The target is a FAS1-like dehydratase domain-containing protein from Chloroflexota.

Target sequence: MFDKDKLGHSFPPFQFELERTKIRELALAIGDSNPIYQSLEAAQAAGYSDIPLFPTAPTILSFWGNTQLWEQLKSVGINVLRILHGEEEYSYLAPINAGDILTGTTTIIDGKTRHSKDGSSMDIITTETRYTNQHQQTVLSAKTMFVVREDAPQQ

Starting minibinder sequence: MTIEEVEKKAKELAKEVFPDVKTEEEYRQAMLYVALEFLKDYNEVIEAQIKNKPKSFRFPFFLGIN

A model of the two together, with the target as the first chain:
Amino acid sequence: MFDKDKLGHSFPPFQFELERTKIRELALAIGDSNPIYQSLEAAQAAGYSDIPLFPTAPTILSFWGNTQLWEQLKSVGINVLRILHGEEEYSYLAPINAGDILTGTTTIIDGKTRHSKDGSSMDIITTETRYTNQHQQTVLSAKTMFVVREDAPQQ
Amino acid sequence: MTIEEVEKKAKELAKEVFPDVKTEEEYRQAMLYVALEFLKDYNEVIEAQIKNKPKSFRFPFFLGIN
Repeated sequence: MFDKDKLGHSFPPFQFELERTKIRELALAIGDSNPIYQSLEAAQAAGYSDIPLFPTAPTILSFWGNTQLWEQLKSVGINVLRILHGEEEYSYLAPINAGDILTGTTTIIDGKTRHSKDGSSMDIITTETRYTNQHQQTVLSAKTMFVVREDAPQQ
Repeated sequence: MTIEEVEKKAKELAKEVFPDVKTEEEYRQAMLYVALEFLKDYNEVIEAQIKNKPKSFRFPFFLGIN
């Protein structure tokens, strides 16, 4: 069951640099052939200062930039083998391009338990990862709502 | 491809992948794999919606088993 004392818990920040080749490789991995992710010239012709981050990249940024993610979730009592990913919300607050150095800080911002008729339960947990760039600007808020399924208790 | 078809495809892939997962590292890799397949279709749909200025968007998807 979700531990209500973990509301507001912030994990240690993680940091990574957005490199052009990394953005290119991730865009290729998701099958996005848009030339703005492949060449500086195409990105600049489209009005970007450098190769931009693709819109859905926050889904994988914590896997890419935070090698401690599972251990952090486990440290607050989350069974990572029972996670269902429910919903994500991304708020782009400033431009994010190749060459940026992003620092991410993840906070538990909501958590509750729902009970089913059969006595099973789900913890519904929302985290927010806020990313700041090398200029101390907040550039992205990535909220993830996920579900941790718990079996019905025995007597 | 419609949004509904993208979601259905991702759910079907998750149902094929996650039942064979036994370790935490396998779970992490399965989540990443399904996420990447899901994103192939969604990214093209939403790029025009957020072009030109920062904005929020939200989408449901499943990266685990029920």

All structures and binding outcomes below are computed predictions, with no experimental measurement behind them.

## Mutant 1

The predicted verdict on changing binder glutamate 24 to methionine, in helix 2, is reduced binding. Neither the starting design nor the mutant can be placed reliably on the target, so contacts offer no explanation. The starting design remains the parent sequence.

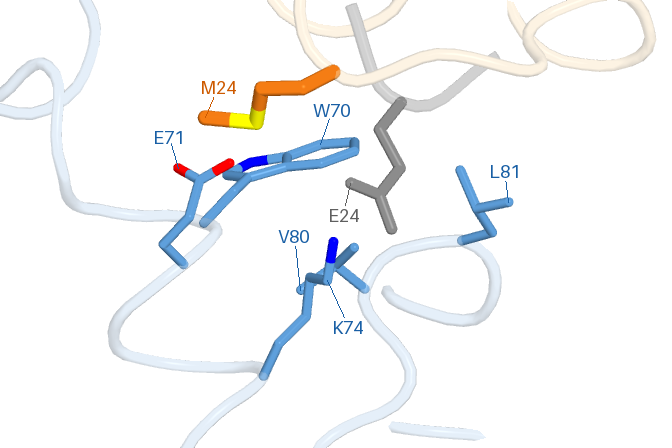
Glutamate 24 to methionine, with the old side chain gray, the new one orange, and target Trp70, Glu71, Lys74, Val80 and Leu81 blue. Only one of the repeated predictions is pictured each time, with dashes for its possible hydrogen bonds; the text follows the consensus of the predictions, so the two can differ.

## Mutant 2

Scoring asparagine 43 to alanine, in binder helix 2, suggests poorer predicted binding. The mutation removes a polar amide, but the docking is too uncertain to identify a lost partner. Asn43 stays.

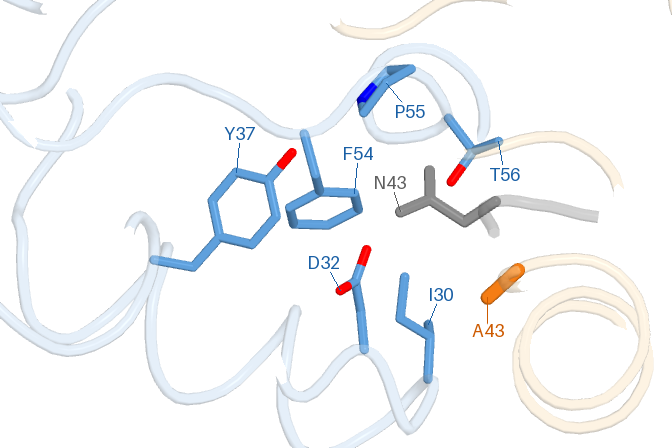
Asparagine 43 to alanine, with target Asp32, Phe54, Pro55 and Thr56.

## Mutant 3

If the binder is given phenylalanine 57 to methionine in its strand and phenylalanine 62 to arginine in the following loop, it is expected to bind worse. No dependable binding mode emerges to explain this, and both mutations are dropped.

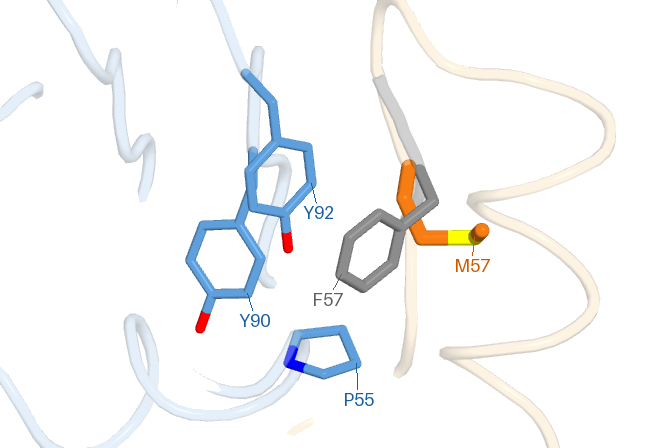
Phenylalanine 57 to methionine, with target Pro55, Tyr90 and Tyr92.

## Mutant 4

The computed verdict on lysine 40 to asparagine with asparagine 43 to glutamine, both in binder helix 2, is essentially unchanged binding. Contacts can now be assigned: Asn40 rests against target Gly31 and Asp32, while Gln43 hydrogen-bonds to target Asp32 and Thr56 and touches Phe54 and Pro55. These bring no clear advantage, and the parent sequence stands.

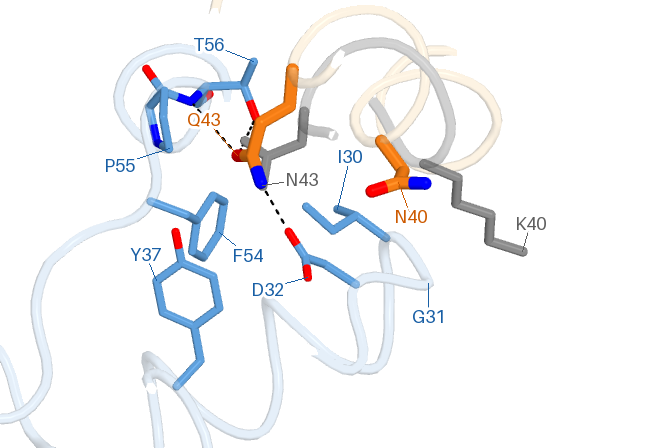
Lysine 40 to asparagine and asparagine 43 to glutamine, with target Gly31, Asp32, Phe54, Pro55 and Thr56.

## Mutant 5

Modelling leucine 32 to methionine, in binder helix 2, suggests about the same binding. Leu32 has no reliable placement for comparison, but the similarly nonpolar methionine lies against target Ile60 and Phe63. It is not adopted.

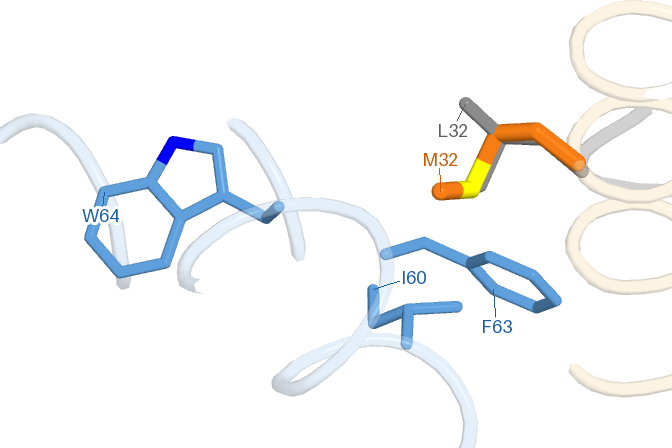
Leucine 32 to methionine, with target Ile60, Phe63 and Trp64.

## Mutant 6

With lysine 22 changed to arginine in the loop before helix 2, the binder is expected to bind much as before. The positive charge is conserved and the docking remains unresolved. Lys22 is kept.

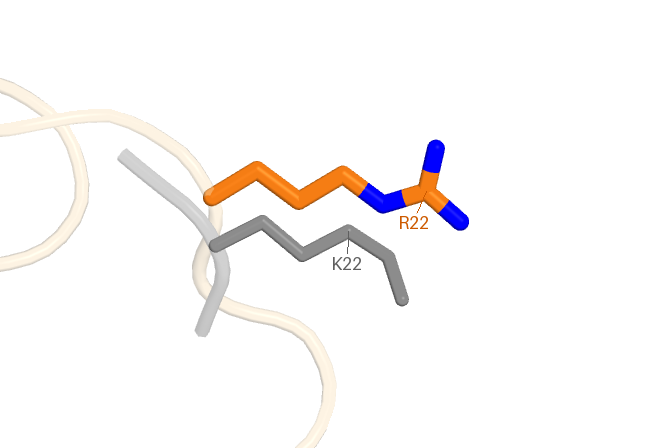
Lysine 22 to arginine, with no target residue near enough to draw.

## Mutant 7

The predicted verdict on phenylalanine 59 to lysine, in the binder strand, is reduced binding. A charged chain replaces an aromatic ring, but neither version yields trustworthy contacts. Phe59 stays.

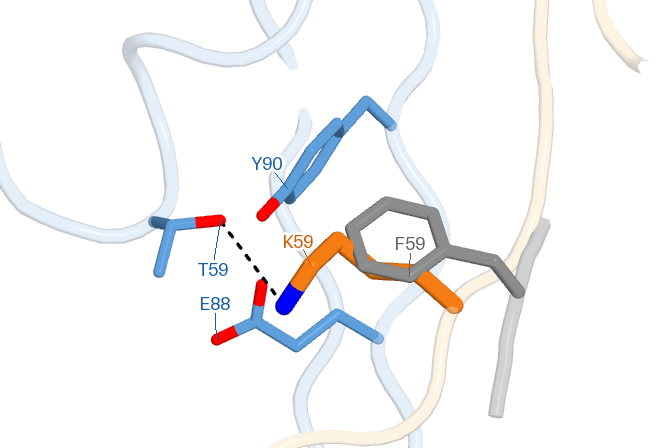
Phenylalanine 59 to lysine, with target Thr59, Glu88 and Tyr90.

## Mutant 8

Modelling glutamate 24 to arginine with glutamate 44 to alanine suggests poorer binding. Binder helix 2 loses negative charge, but its position on the target is too uncertain to reveal a cause. The pair is discarded.

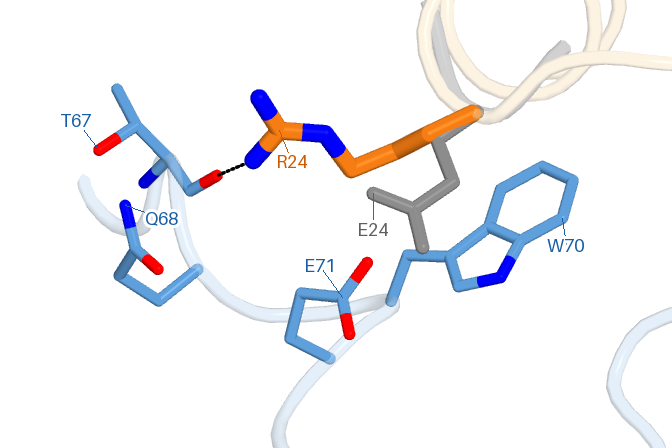
Glutamate 24 to arginine, with the old binder overlaid on the new pose beside target Thr67, Gln68, Trp70 and Glu71.

## Mutant 9

If the binder receives tyrosine 27 to glutamate in helix 2 and phenylalanine 62 to leucine in its C-terminal loop, it is predicted to bind worse. Both mutations remove aromatic rings, though without a settled complex neither can be singled out. The parent sequence is unchanged.

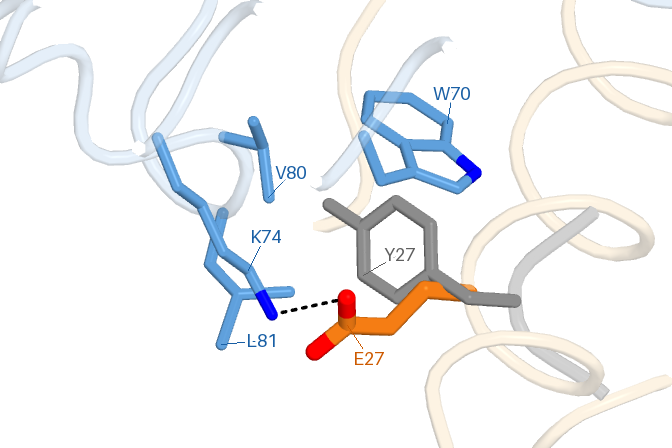
Tyrosine 27 to glutamate, with the old binder overlaid on the new pose beside target Trp70, Lys74, Val80 and Leu81.

## Mutant 10

The computed verdict on phenylalanine 57 to leucine in the binder strand, with phenylalanine 61 to leucine in the adjoining loop, is improved binding. Unlike its parent, this mutant docks in a defined way. Leu57 forms a backbone hydrogen bond with target Tyr90 and leans on Tyr92, while Leu61 pairs with the backbone of target Gly86 and touches Glu88.

This pattern suggests that the binder extends a target β-sheet. Leucine may fit there more easily than the bulkier phenylalanine, but the individual contributions are not separated. Both mutations enter the parent sequence.

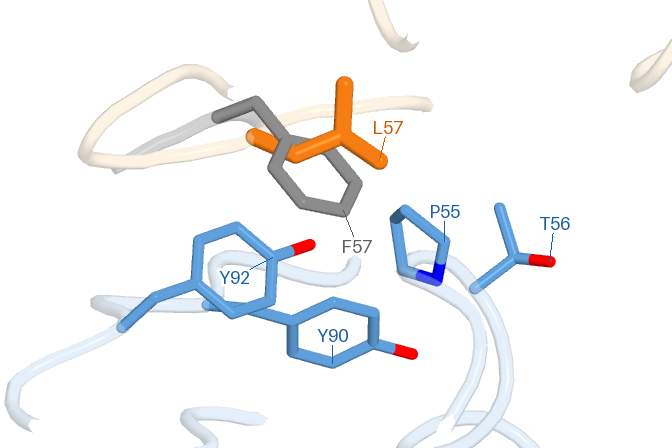
Phenylalanine 57 to leucine, with target Pro55, Thr56, Tyr90 and Tyr92.

## Mutant 11

Scoring alanine 35 to glutamate, in binder helix 2, suggests far better predicted binding. Ala35 only grazes target Thr59, whereas Glu35 lies against target His85 and hydrogen-bonds to it. A carboxylate is a good partner for histidine and plausibly ties the helix to the target strand that the binder already pairs with.

Elsewhere, binder Met31 moves from target Trp70 to His85, and binder Lys53 and Leu57 gain contacts with target Tyr48 and Tyr90, respectively. Binder Glu24 loses its packing against target Trp70, as does binder Leu63 against target His85. Glu35 is carried forward.

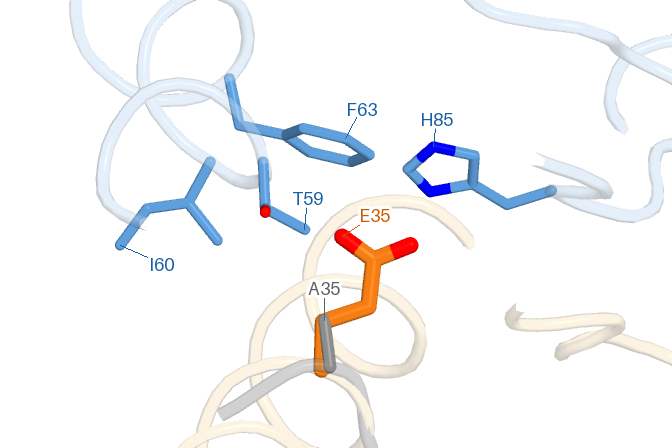
Alanine 35 to glutamate, with target Thr59, Ile60, Phe63 and His85.

## Mutant 12

Given leucine 39 to glutamate and isoleucine 50 to tyrosine in helix 2, the binder is expected to bind far worse. In the parent sequence, Leu39 nestles among target Ile30, Thr56 and Thr59, and Ile50 meets target Pro55. The mutant no longer docks reliably. Burying a charge at 39 or adding bulk at 50 could be responsible, and neither change is kept.

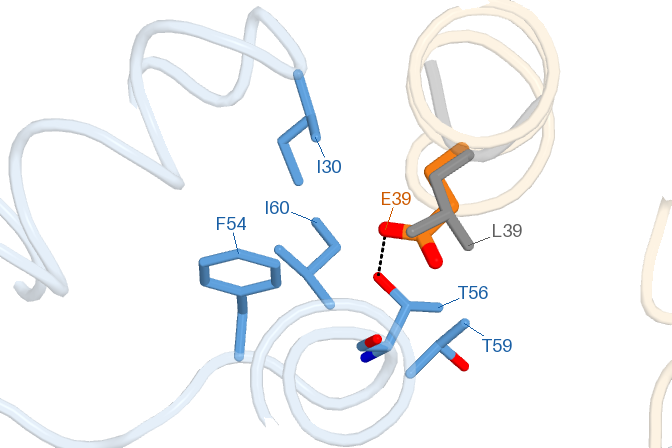
Leucine 39 to glutamate, with target Ile30, Phe54, Thr56, Thr59 and Ile60.

## Mutant 13

The predicted verdict on phenylalanine 59 to tyrosine in the binder strand, with leucine 63 to phenylalanine in the following loop, is greatly reduced binding. Tyr59 keeps the backbone pairing with target Glu88 and adds hydrogen bonds to target Thr59 and Tyr90. Phe63, however, loses the backbone hydrogen bond to target His85, and binder Arg28 and Leu32 part from the target's own Phe63.

These losses may outweigh the new bonds, although neither mutation is tested alone. The parent sequence is retained.

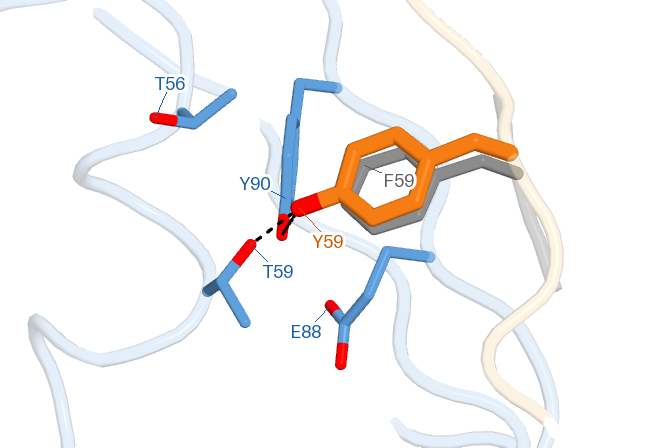
Phenylalanine 59 to tyrosine, with target Thr56, Thr59, Glu88 and Tyr90.

## Mutant 14

Modelling leucine 63 to proline, in the binder's C-terminal loop, suggests far poorer binding. The backbone hydrogen bond to target His85 disappears, and Pro63 merely brushes target Leu84. Proline lacks an amide hydrogen and constrains the backbone, either of which could disrupt pairing.

The helix contacts also change: binder Met31 leaves target His85 for Trp70 and Ile83, binder Leu32 leaves target Ile60, and binder Asn43 loses its hydrogen bond to target Thr56. The mutation is rejected.

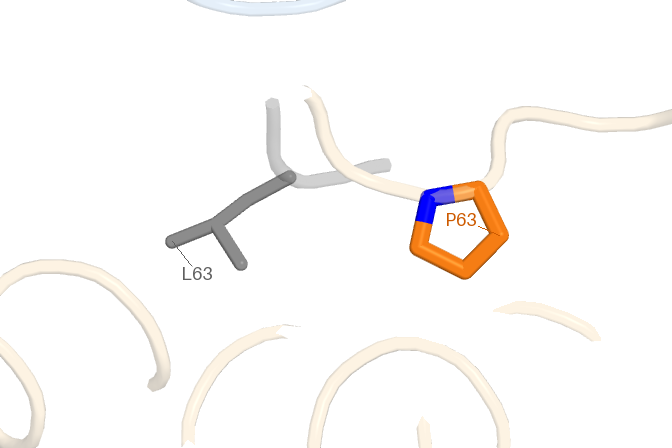
Leucine 63 to proline, with the old binder overlaid on the new pose and no target residue near enough to draw.

## Mutant 15

If tyrosine 27 is changed to methionine in helix 2, the binder is predicted to bind much worse. Tyr27 lies against target Leu81 and Ile83 and hydrogen-bonds to the Ile83 backbone. Met27 touches target Trp70 and Leu81 but loses Ile83, suggesting that the ring and its hydroxyl serve as an anchor. Farther along, binder Ile50 leaves target Pro55, and binder Glu47 approaches the like-charged target Asp32. Tyr27 stays.

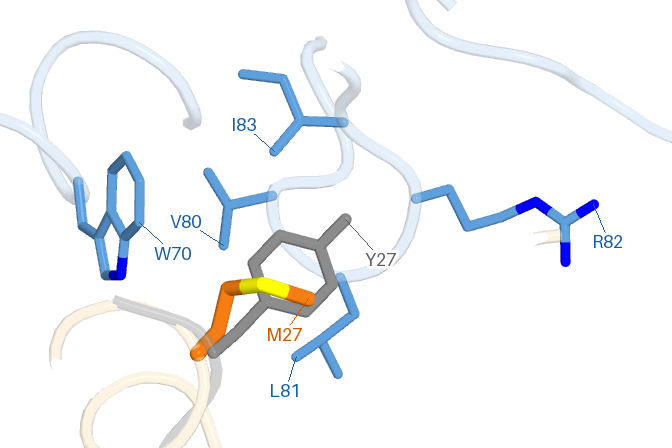
Tyrosine 27 to methionine, with target Trp70, Val80, Leu81, Arg82 and Ile83.

## Mutant 16

The computed verdict on leucine 61 to alanine, just beyond the binder strand, is sharply reduced binding. Leu61 covers target His85, Glu87 and Glu88 while pairing with Gly86, whereas the mutant has no credible placement. A methyl group is probably too small to supply that packing. Leu61 is retained.

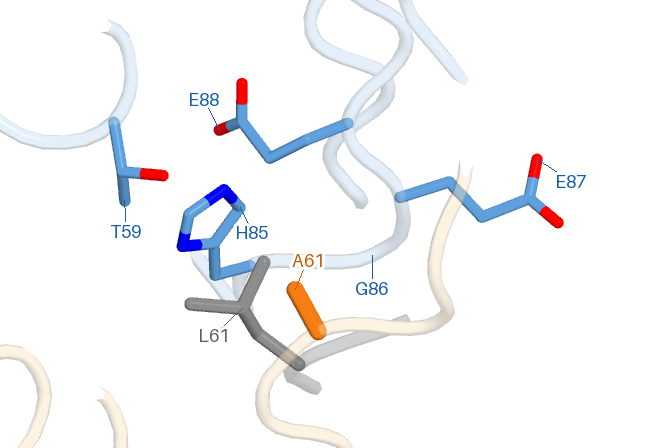
Leucine 61 to alanine, with target Thr59, His85, Gly86, Glu87 and Glu88.

## Mutant 17

Scoring leucine 61 to isoleucine, at the same binder position, suggests poorer predicted binding. Ile61 preserves the backbone bond to target Gly86 and the packing with His85 and Glu88, but misses Glu87. Binder Phe59 also loses contact with target Thr59. Because leucine and isoleucine are isomers, shape appears to matter as well as size. The parent sequence stands.

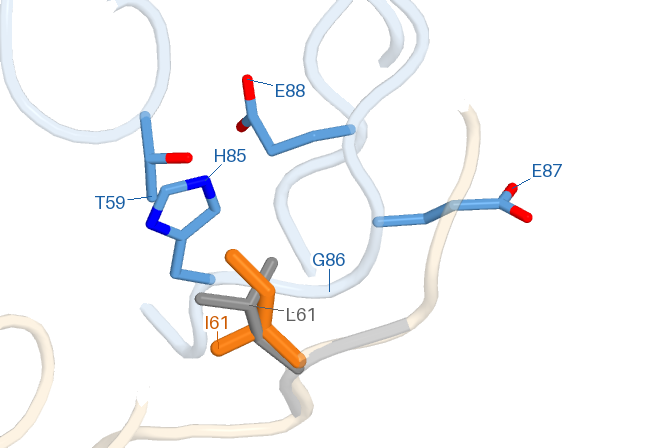
Leucine 61 to isoleucine, with target Thr59, His85, Gly86, Glu87 and Glu88.

## Mutant 18

With leucine 63 changed to isoleucine in its C-terminal loop, the binder is expected to bind better. Both residues make the backbone hydrogen bond to target His85, while binder Lys53 loses its bond to target Tyr48 and binder Phe59 leaves target Thr59. The contacts therefore do not explain the gain, though β-branched isoleucine may favor an extended backbone here. Ile63 is adopted.

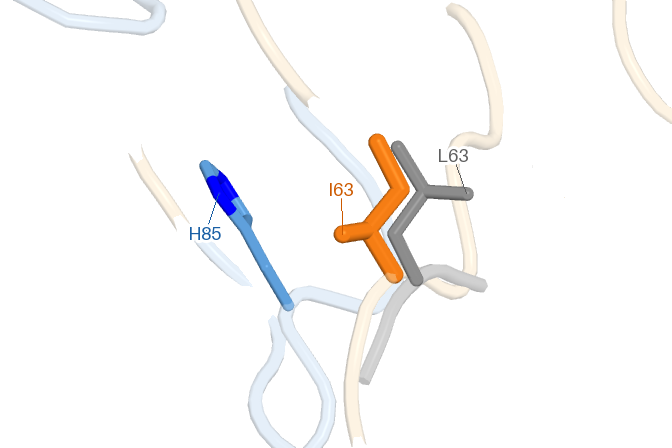
Leucine 63 to isoleucine, with target His85.

## Final design and target preferences

Mutant 18 is the best design, with far better predicted binding than the start. It combines alanine 35 to glutamate, phenylalanine 57 to leucine, phenylalanine 61 to leucine and leucine 63 to isoleucine.

Final sequence: MTIEEVEKKAKELAKEVFPDVKTEEEYRQAMLYVELEFLKDYNEVIEAQIKNKPKSLRFPLFIGIN

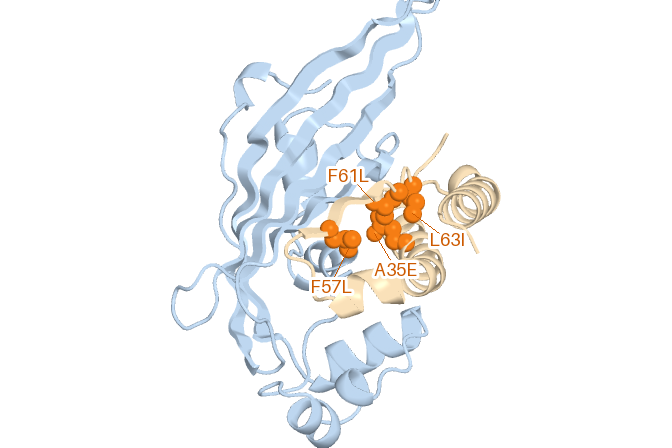
The final complex, with the target pale blue, the binder pale orange and side chains that differ from the start as orange spheres.

The predictions favor an extended binder segment, residues 55 to 63, whose backbone pairs with the target strand from His85 to Tyr92. Its preferred side chains at 57, 59, 61 and 63 are hydrophobic: leucine at 57 (tested only alongside Leu61), phenylalanine at 59, leucine at 61 and isoleucine at 63. Binder Arg58 adds a modelled salt bridge to target Glu87, although this position is never varied.

On binder helix 2, they favor glutamate at 35 to hydrogen-bond with target His85, and tyrosine at 27 to engage target Leu81 and Ile83. Nonpolar residues at 32, 39 and 50 cover target Ile60, Ile30 and Pro55, respectively.

They disfavor proline at 63, a shorter or β-branched side chain at 61, and methionine at 27. Glutamate at 39 with tyrosine at 50, and tyrosine at 59 with phenylalanine at 63, are disfavored as pairs.